Substitutions in a nanobody modelled against peptide deformylase

The target was a bacterial peptide deformylase, the enzyme that removes the formyl group from newly made proteins. All structures here were computed, as was every verdict on whether binding rose, fell or held; nothing was measured.

Target sequence: MAILKIAQMGHPILRAVAAPVDPAEILEPGFQELLNDMVETLRDYDGAGLAAPQVREGIQVVAIEVRHNRRYPEAPTIPLTILINPQVTTLTDERVAGWEGCLSLPKLRGLVGRHRAVEVEALDRNGRPVRFCAEGFFATVVQHEVDHLRGILFVDRMDDLRTLAFLSEWERYWQTPAPTPCS

Starting nanobody: QVQLVESGGGSVQAGGSLRLSCAASGSTSSIYTMAWFRQAPGKGREGVAVISEDTYYADAVKGRFTISQDNAKNTLYLQMNSLKPEDTAMYYCAAANVYFSRLFGLKPKYLKYWGQGTQVTVSS

Co-folded model of the target and the binder:
């Protein structure tokens, strides 16, 4: 198992459209090793999610797991969720604002509006079909990670770029004691 | 949209060397993976070498073949040393709009653009 190198904004892979994975290859040992390495990388960086393009693999794979993540301290926990070839359908026009960060935009935070609920269709890590609804913070993470598969970064989704901030300034001035849940 | 043209094929005796070239033209600014494949008579296309951010090689050619590219000239190369009769095949240049690692860049299914091929024949 290895910690994979993260591509940072400016790297062309973050703007390319990722290729679908052939389901027949999911159970191959090499593919499972990649999934394990992505999970180890996600955990090492204490992130909520990671998309394969961020680790220089141009395929439609995302990994999501929310434990006590410093980037999202008030977020609910999300068990390890691997989505292969995900399709996301919005379930509501209602949008919620939340502060987002990205491993590919280190030390940056921005306020982003996301749909409150989405439906997800995908294959799991064993190549089995899964279909579920995600709401709230889970929906935000799903939309964020699936955007990477389309070459979209959270800065592209910001309504007001004046909210883009370096992490240290955000921690000082915008992360308030009164709870403002980040979705 | 992307055209790939191979050259440099030919006949050589075992132990010899050849250098293949592949010229890319058209909408090349979004090509992130280039690769060499080969096909012996009666067999499927197999991956030989791929270059994206890193290079990867099929086990059968490691240490003998070197893939490289000149991005300024949109040209891919394959330096083939210590050639063996089993290297005899039609060699194809291939490309994709996506970065791939060794897992995918050596699989023909993931490459979008293909050249017409150049024959390499290695005699005993």
């Amino acid at each position: 198992m290895a910690i994979l190198k993260i591509a940072q904004m400016g790297h062309p892979i973050l703007r390319a459209v990722a290729a679908p994975v052939d389901p027949a290859e999911i159970l191959e040992p090499g593919f499972q090793e990649l999934l394990n390495d992505m999970v180890e990388t996600l955990r090492d960086y204490d992130g909520a999610g990671l998309a394969a393009p961020q680790v220089r693999e141009g395929i439609q794979v995302v990994a999501i797991e929310v434990r006590h993540n410093r980037r999202y301290p008030e977020a609910p926990t999300i068990p390890l969720t691997i989505l292969i070839n995900p399709q996301v359908t919005t379930l509501t026009d209602e949008r919620v604002a939340g502060w987002e960060g990205c491993l590919s935009l280190p030390k940056l935070r921005g306020l982003v509006g996301r749909h409150r609920a989405v439906e997800v269709e995908a294959l799991d890590r064993n190549g089995r079909p899964v279909r579920f609804c995600a709401e709230g913070f889970f929906a935000t993470v799903v939309q964020h990670e699936v955007d990477h598969l389309r070459g979209i970064l959270f800065v592209d989704r910001m309504d007001d770029l004046r909210t883009l901030a370096f992490l240290s300034e955000w921690e000082r001035y915008w992360q308030t004691p009164a709870p403002t849940p980040c979705s | 949209q992307v055209q790939l043209v191979e050259s440099g094929g030919g006949s050589v005796q075992a132990g010899g060397s050849l250098r293949l070239s592949c010229a890319a033209s058209g909408s090349t600014s979004s090509i992130y993976t280039m690769a060499w494949f080969r096909q012996a008579p009666g067999k499927g296309r197999e991956g030989v070498a791929v270059i994206s951010e890193d290079t990867y090689y099929a086990d059968a050619v490691k240490g003998r073949f070197t893939i490289s590219q000149d991005n300024a000239k949109n040209t891919l190369y394959l330096q083939m040393n210590s050639l063996k009769p089993e290297d005899t095949a039609m060699y194809y240049c291939a490309a994709a709009n996506v970065y791939f690692s060794r897992l995918f860049g050596l699989k023909p299914k993931y490459l979008k653009y293909w050249g017409q091929g150049t024959q390499v024949t290695v005699s005993s």

Residues are numbered sequentially along each chain, not by an antibody scheme. The starting binder sat on a patch of target helices and loops, mainly through CDR3. Its Val98, Tyr99, Phe100 and Ser101 followed the target's Glu57–Ile59 loop, while its Leu103 and Phe104 rested against the helix bearing Gly30, Phe31 and Leu34. Binder Lys107, Lys109 and Tyr110 faced the acidic target residues Asp22, Glu25 and Glu28. Outside CDR3, binder Tyr32 touched target Pro12, and binder Glu53 met target His11 and Arg56.

Each step made substitutions in the binder and was compared with the reference, meaning the best design up to that point.

Step 1. With p.Glu53Asp and p.Tyr99Phe, predicted engagement with the target intensified. In CDR2, the shorter Asp53 kept the hydrogen bond to target His11 and the salt bridge to Arg56, though it no longer packed against them. In CDR3, Phe99 lay on target His11, Pro12 and Ile13 as tyrosine had, suggesting that the hydroxyl was dispensable. These contacts did not explain the gain. The pair became part of the reference.

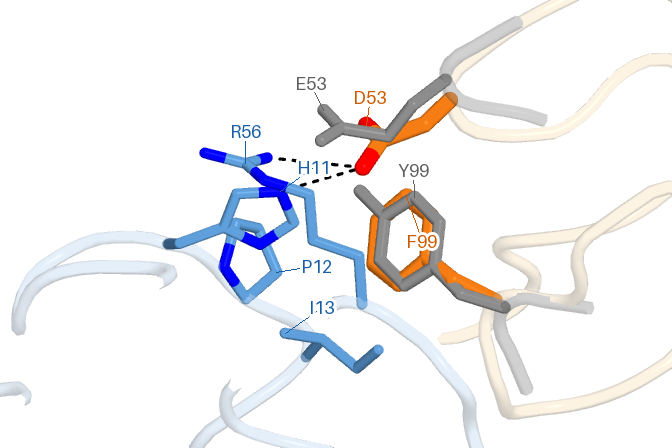
p.Tyr99Phe and p.Glu53Asp, with old side chains in gray, new ones in orange and target His11, Pro12, Ile13 and Arg56 in blue. Dashes in these pictures mark polar contacts in a single prediction; the text follows the consensus of the predictions, so the two can differ.

Step 2. As for p.Ser101Pro with p.Phe104Tyr, the binder was predicted to hold far more loosely. It could not be placed reliably on the target. Ser101 had hydrogen-bonded to target Glu57 through both backbone and side chain, and proline has neither an amide hydrogen nor a hydroxyl. Tyr104 added a polar group to a ring that had nestled among target Phe31, Leu34, Glu57 and Ile59. Either could have done harm, and neither was kept.

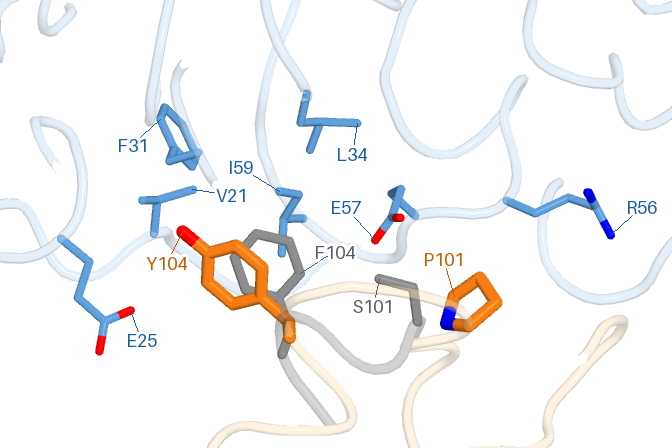
p.Phe104Tyr and p.Ser101Pro near target Phe31, Leu34, Glu57 and Ile59.

Step 3. Together, p.Tyr32Trp and p.Phe99Gly lowered predicted affinity. Trp32 in CDR1 touched target Pro12 as tyrosine had. Gly99 retained the backbone hydrogen bond to target Gly58 but left His11, Pro12 and Ile13 without their ring, a plausible source of the loss. The reference stood.

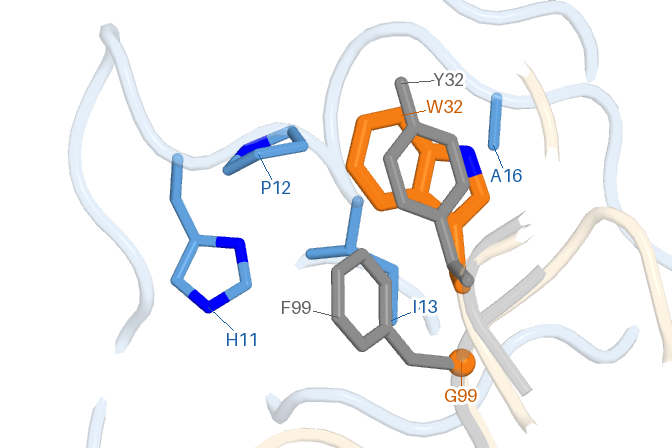
p.Phe99Gly and p.Tyr32Trp beside target His11, Pro12 and Ile13.

Step 4. With p.Phe99Tyr and p.Phe104Leu in place, the modelled binder fell far short of the reference. Tyr99 restored the starting residue with unchanged contacts. Leu104 reached only target Ile59, giving up Phe31, Leu34 and Glu57, which suggested that hydrophobicity was insufficient without the reach of a ring. Both were discarded.

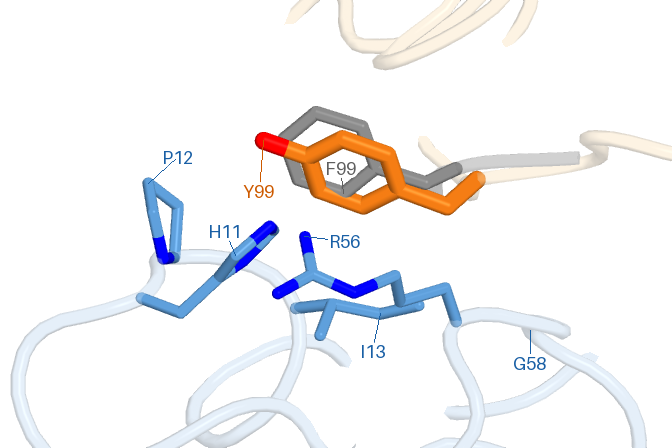
p.Phe99Tyr with target His11, Pro12, Ile13 and Gly58.

Step 5. The variant with p.Leu103Asn and p.Lys109Asn was expected to engage the target more strongly. Asn103 left target Gly30 and Leu34 and found no lasting partner, while Asn109 traded a salt bridge to target Asp22 for a hydrogen bond. The benefit may have arisen nearby: binder Arg102 now lay against target Leu34 and paired with Asp37, and binder Tyr110 reached target Ile59. Both substitutions were carried forward.

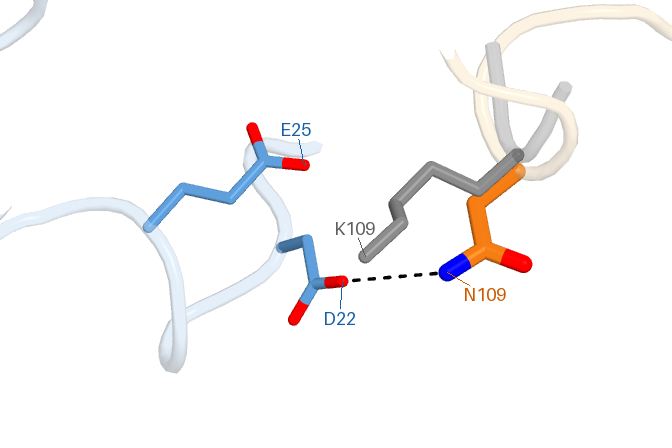
p.Lys109Asn near target Asp22 and Glu25.

Step 6. For p.Arg102Tyr with p.Tyr110Pro, predicted binding was far looser. No dependable pose emerged. Tyrosine could not replace the charge that Arg102 had offered target Asp37. Proline lacked the ring and hydroxyl with which Tyr110 had touched target Val21, Glu25 and Ile59 and hydrogen-bonded to Glu25 and the Asp22 backbone. The two effects were inseparable, and the pair was dropped.

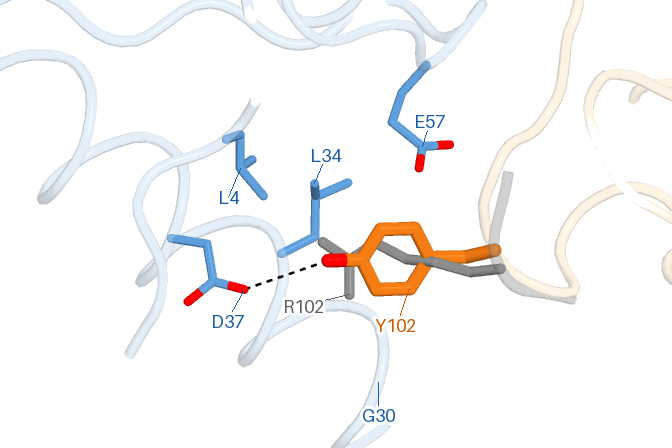
p.Arg102Tyr near target Leu34 and Asp37.

Step 7. The combination of p.Phe100Arg and p.Phe104Met sharply reduced computed affinity. Again the binder's position was uncertain. Both original rings had rested on target Ile59, with Phe100 also covering Ala19, so a charged chain and a flexible one were presumably poor replacements on this nonpolar surface. The reference was unchanged.

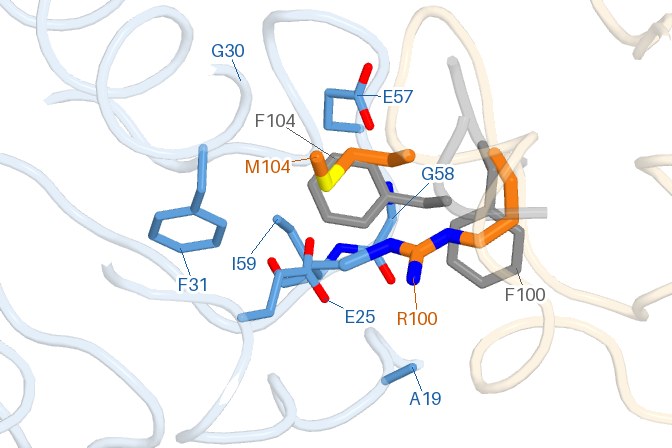
p.Phe104Met and p.Phe100Arg around target Ala19, Phe31 and Ile59.

Step 8. With p.Val98Asn alone, the binder was predicted to outbind the reference. Valine had leaned on target Gly58, whereas asparagine hydrogen-bonded to the backbone of target Val17, and exposed loop backbone is a natural partner for a small amide. Binder Phe100 took over Gly58, and binder Tyr110 shifted from target Val21 to Ala19. Binder Asn109 switched from target Asp22 to Glu25, which lost its salt bridge to binder Lys107. Asn98 was retained.

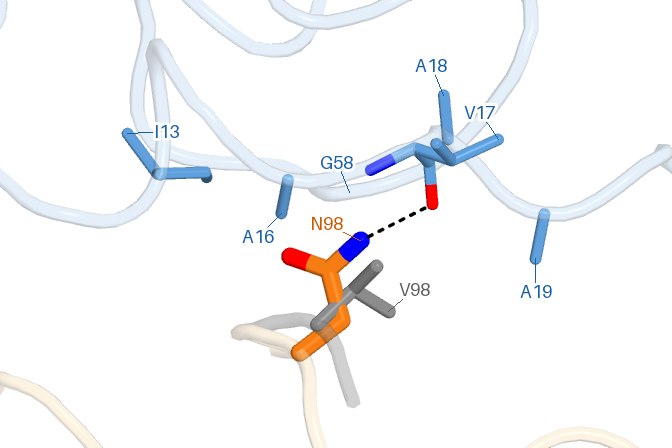
p.Val98Asn among target Val17, Ala18, Ala19 and Gly58.

Step 9. Under p.Asp53Tyr and p.Phe104Gly, modelled engagement faded severely. Tyr53 lay against target Arg56 and hydrogen-bonded to Glu57, but forfeited the salt bridge and the bond to His11. Gly104 abandoned all the packing the ring had supplied. Charge pairing and hydrophobic burial were thus lost together, and neither substitution was adopted.

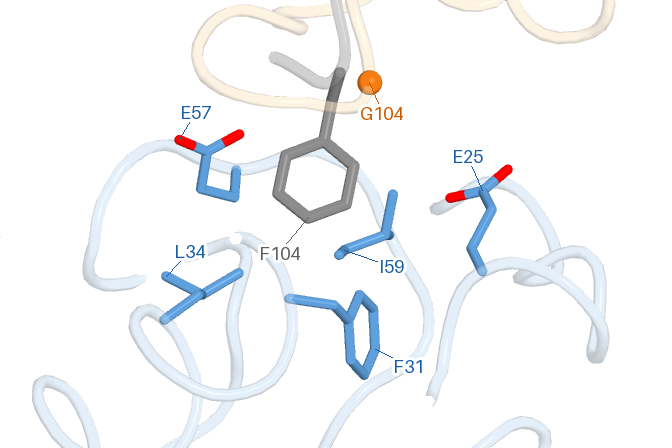
p.Phe104Gly with target Phe31, Leu34, Glu57 and Ile59.

Step 10. In the case of p.Thr55Ala with p.Asn103Phe, the prediction was tighter binding. Position 55 in CDR2 made no persistent contact before or after. Phe103 spread across target Glu25, Glu28, Gly30 and Phe31, where asparagine had held nothing. A glycine leaves room on a helix for a flat ring, making this the likelier contributor, although it was not tested alone. This variant became the reference.

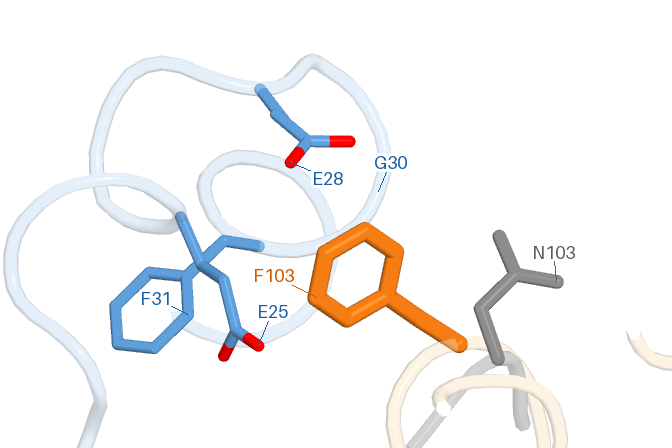
p.Asn103Phe with target Glu25, Glu28, Gly30 and Phe31.

Step 11. Introducing p.Phe99Met and p.Phe104Tyr greatly lowered expected affinity. Met99 kept target His11 and Ile13 but exchanged Pro12 for Arg56. Tyr104 kept target Phe31 and Ile59 but lost Leu34 and Glu57, and binder Tyr110 also slipped off Ile59. The site at 104 may have had little room for a hydroxyl, though methionine could share the blame. Both were set aside.

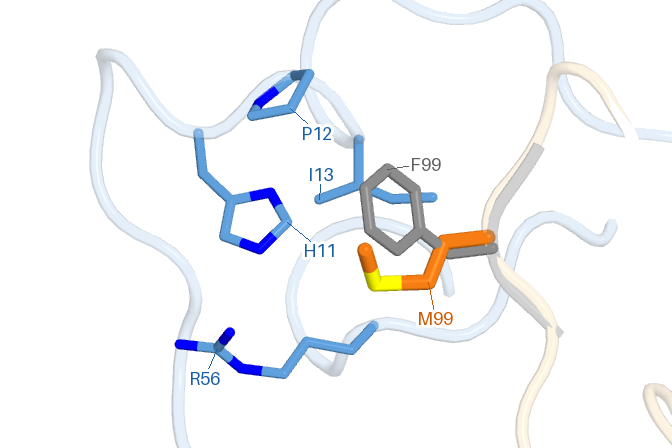
p.Phe99Met beside target His11, Pro12, Ile13 and Arg56.

Step 12. Carrying p.Phe100Arg and p.Lys107Arg, the binder was predicted to underperform the reference by a wide margin. Arg107 bridged target Glu25 as well as Glu28. Arg100, however, replaced packing on target Ala19, Gly58 and Ile59 with a hydrogen bond to the Gly58 backbone, and binder Tyr110 lost Ala19 and Ile59 too. The added polar bonds apparently could not repay the lost nonpolar contact. The reference stayed.

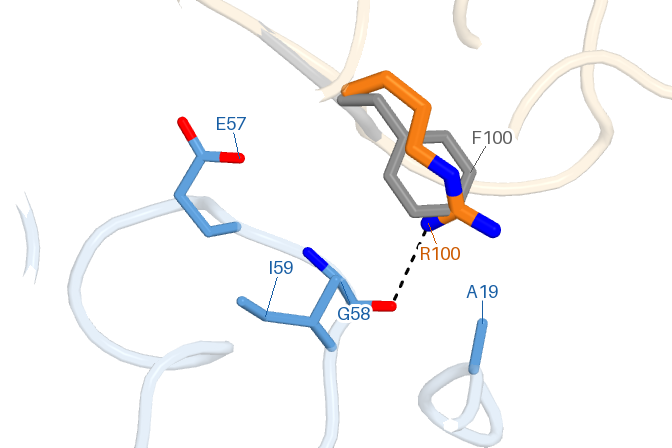
p.Phe100Arg with target Ala19, Gly58 and Ile59.

Step 13. The variant bearing p.Asp53Trp and p.Phe100Val showed much weaker computed engagement. Trp53 rested on target His11 without either of the aspartate's polar bonds. Val100 only grazed target Glu57, Gly58 and Ile59, seemingly too short to fill the space. Further off, binder Tyr32 left target Pro12 and binder Arg102 lost target Asp37, hinting at a wider shift. Neither substitution was kept.

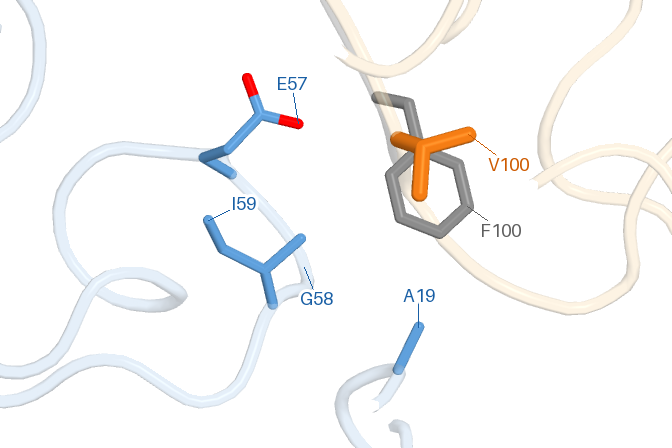
p.Phe100Val with target Ala19, Glu57, Gly58 and Ile59.

Step 14. As for p.Lys107Thr with p.Tyr110Arg, the modelled binder held more loosely. Thr107 lost the salt bridge to target Glu28 and scarcely reached Glu25. Arg110 paired with Glu25 and bonded to the target's Pro20 backbone, but gave up the ring's packing on Ala19, Glu25 and Ile59. Moving the positive charge seemed not to make up for these losses, and the pair was rejected.

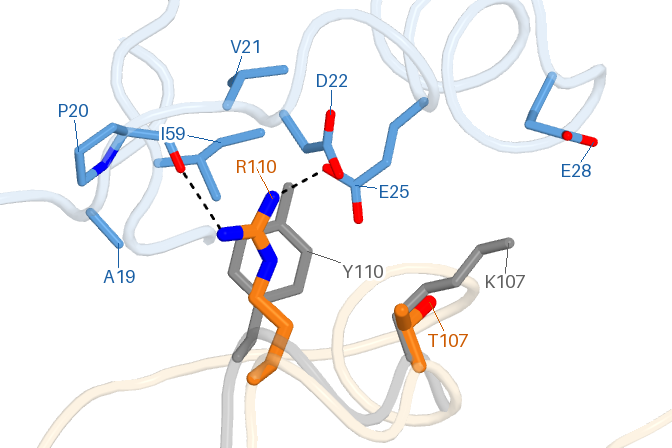
p.Tyr110Arg and p.Lys107Thr near target Ala19, Pro20, Glu25, Glu28 and Ile59.

Step 15. By itself, p.Asn98Trp caused a large fall in predicted affinity. The indole lay on target Ala18 and Ala19, and the hydrogen bond to the Val17 backbone disappeared. Binder Phe100 lost target Gly58, and binder Tyr110 lost target Ala19 and Ile59, suggesting that the bulky ring displaced its neighbours. Asn98 remained.

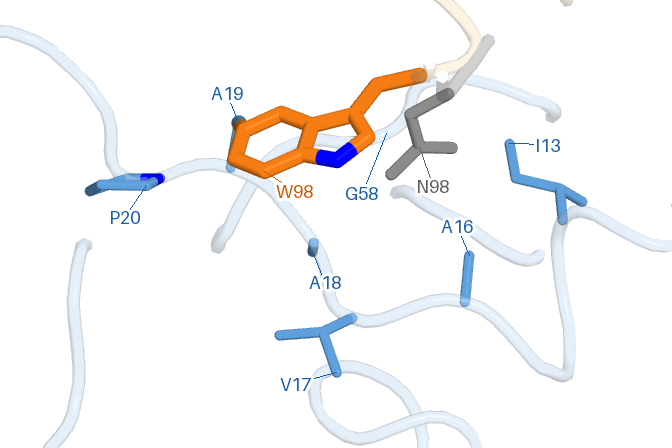
p.Asn98Trp beside target Val17, Ala18, Ala19 and Gly58.

Step 16. With p.Phe104Glu and p.Asn109Ser in place, the binder was computed to trail the reference badly. Glu104 kept only its packing on target Ile59 and brought a negative charge close to target Glu57, probably a repulsive arrangement. Binder Ser101 lost its backbone bond to that same glutamate, and Ser109 merely brushed target Glu25, which asparagine had hydrogen-bonded. Both were dropped.

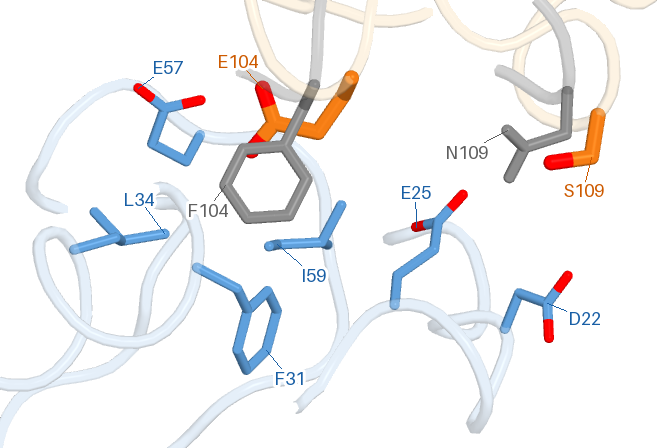
p.Phe104Glu and p.Asn109Ser near target Glu25, Phe31, Glu57 and Ile59.

Step 17. With p.Asp53Asn and p.Asn98Tyr, expected engagement weakened greatly. Neutral Asn53 kept the bond to target His11 but could form no salt bridge with Arg56. Tyr98 covered target Val17, Ala18 and Ala19 without the backbone hydrogen bond, and binder Phe100 again left target Gly58. This echoed the tryptophan result, although the lost charge may also have mattered. The reference held.

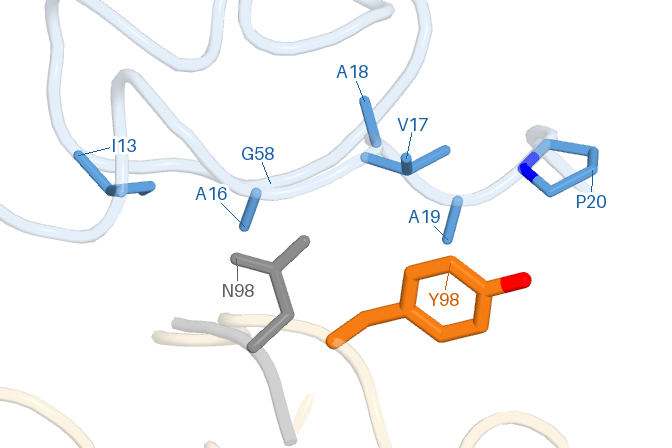
p.Asn98Tyr beside target Val17, Ala18, Ala19 and Gly58.

Step 18. For p.Ser101Arg, predicted binding was about the same as that of the reference. Arginine kept the backbone bond to target Glu57, added a salt bridge to it, lay along Arg56 and bonded to the backbone of Val55 and Arg56. Binder Asp53 meanwhile lost its bond to target His11. That loss and the cost of ordering a long side chain may have cancelled the gains. Ser101 was retained.

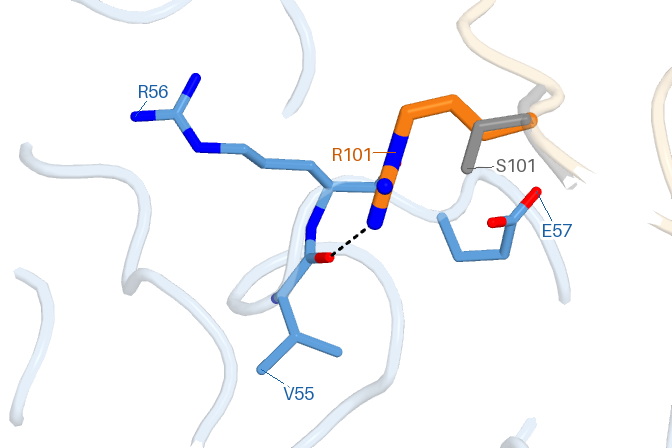
p.Ser101Arg with target Val55, Arg56 and Glu57.

The best design overall was the reference from step 10, carrying p.Glu53Asp, p.Thr55Ala, p.Val98Asn, p.Tyr99Phe, p.Leu103Phe and p.Lys109Asn. It was predicted to bind far better than the start, with a confidently modelled interface.

Final nanobody: QVQLVESGGGSVQAGGSLRLSCAASGSTSSIYTMAWFRQAPGKGREGVAVISDDAYYADAVKGRFTISQDNAKNTLYLQMNSLKPEDTAMYYCAAANNFFSRFFGLKPNYLKYWGQGTQVTVSS

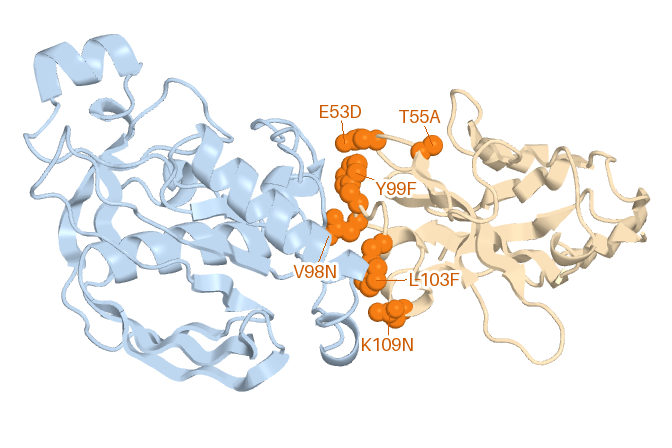
The whole final complex, with the target in pale blue, the binder in pale orange and side chains that differ from the start as orange spheres.

For this target, the predictions favored an aromatic core in the binder's CDR3: Phe99 on target His11, Pro12 and Ile13, Phe100 and Tyr110 on Ala19 and Ile59, Phe103 over Gly30, and Phe104 against Phe31, Leu34 and Ile59. Every variant that replaced Phe100 or Phe104 fared far worse, although each carried a second substitution.

Around that core, they favored well-matched polar groups. A small amide at binder position 98 suited the target's Val17 backbone, and position 101 bonded to target Glu57 through its backbone with either serine or arginine. Binder Asp53, Arg102 and Lys107 complemented target Arg56, Asp37 and Glu28 respectively, while binder Asn109 and Tyr110 bonded to target Glu25. The predictions argued against bulky rings at binder position 98 and, less directly, against proline at 101 or 110, loss of the acid at 53, and small or charged side chains in place of the core rings, particularly an acid beside target Glu57.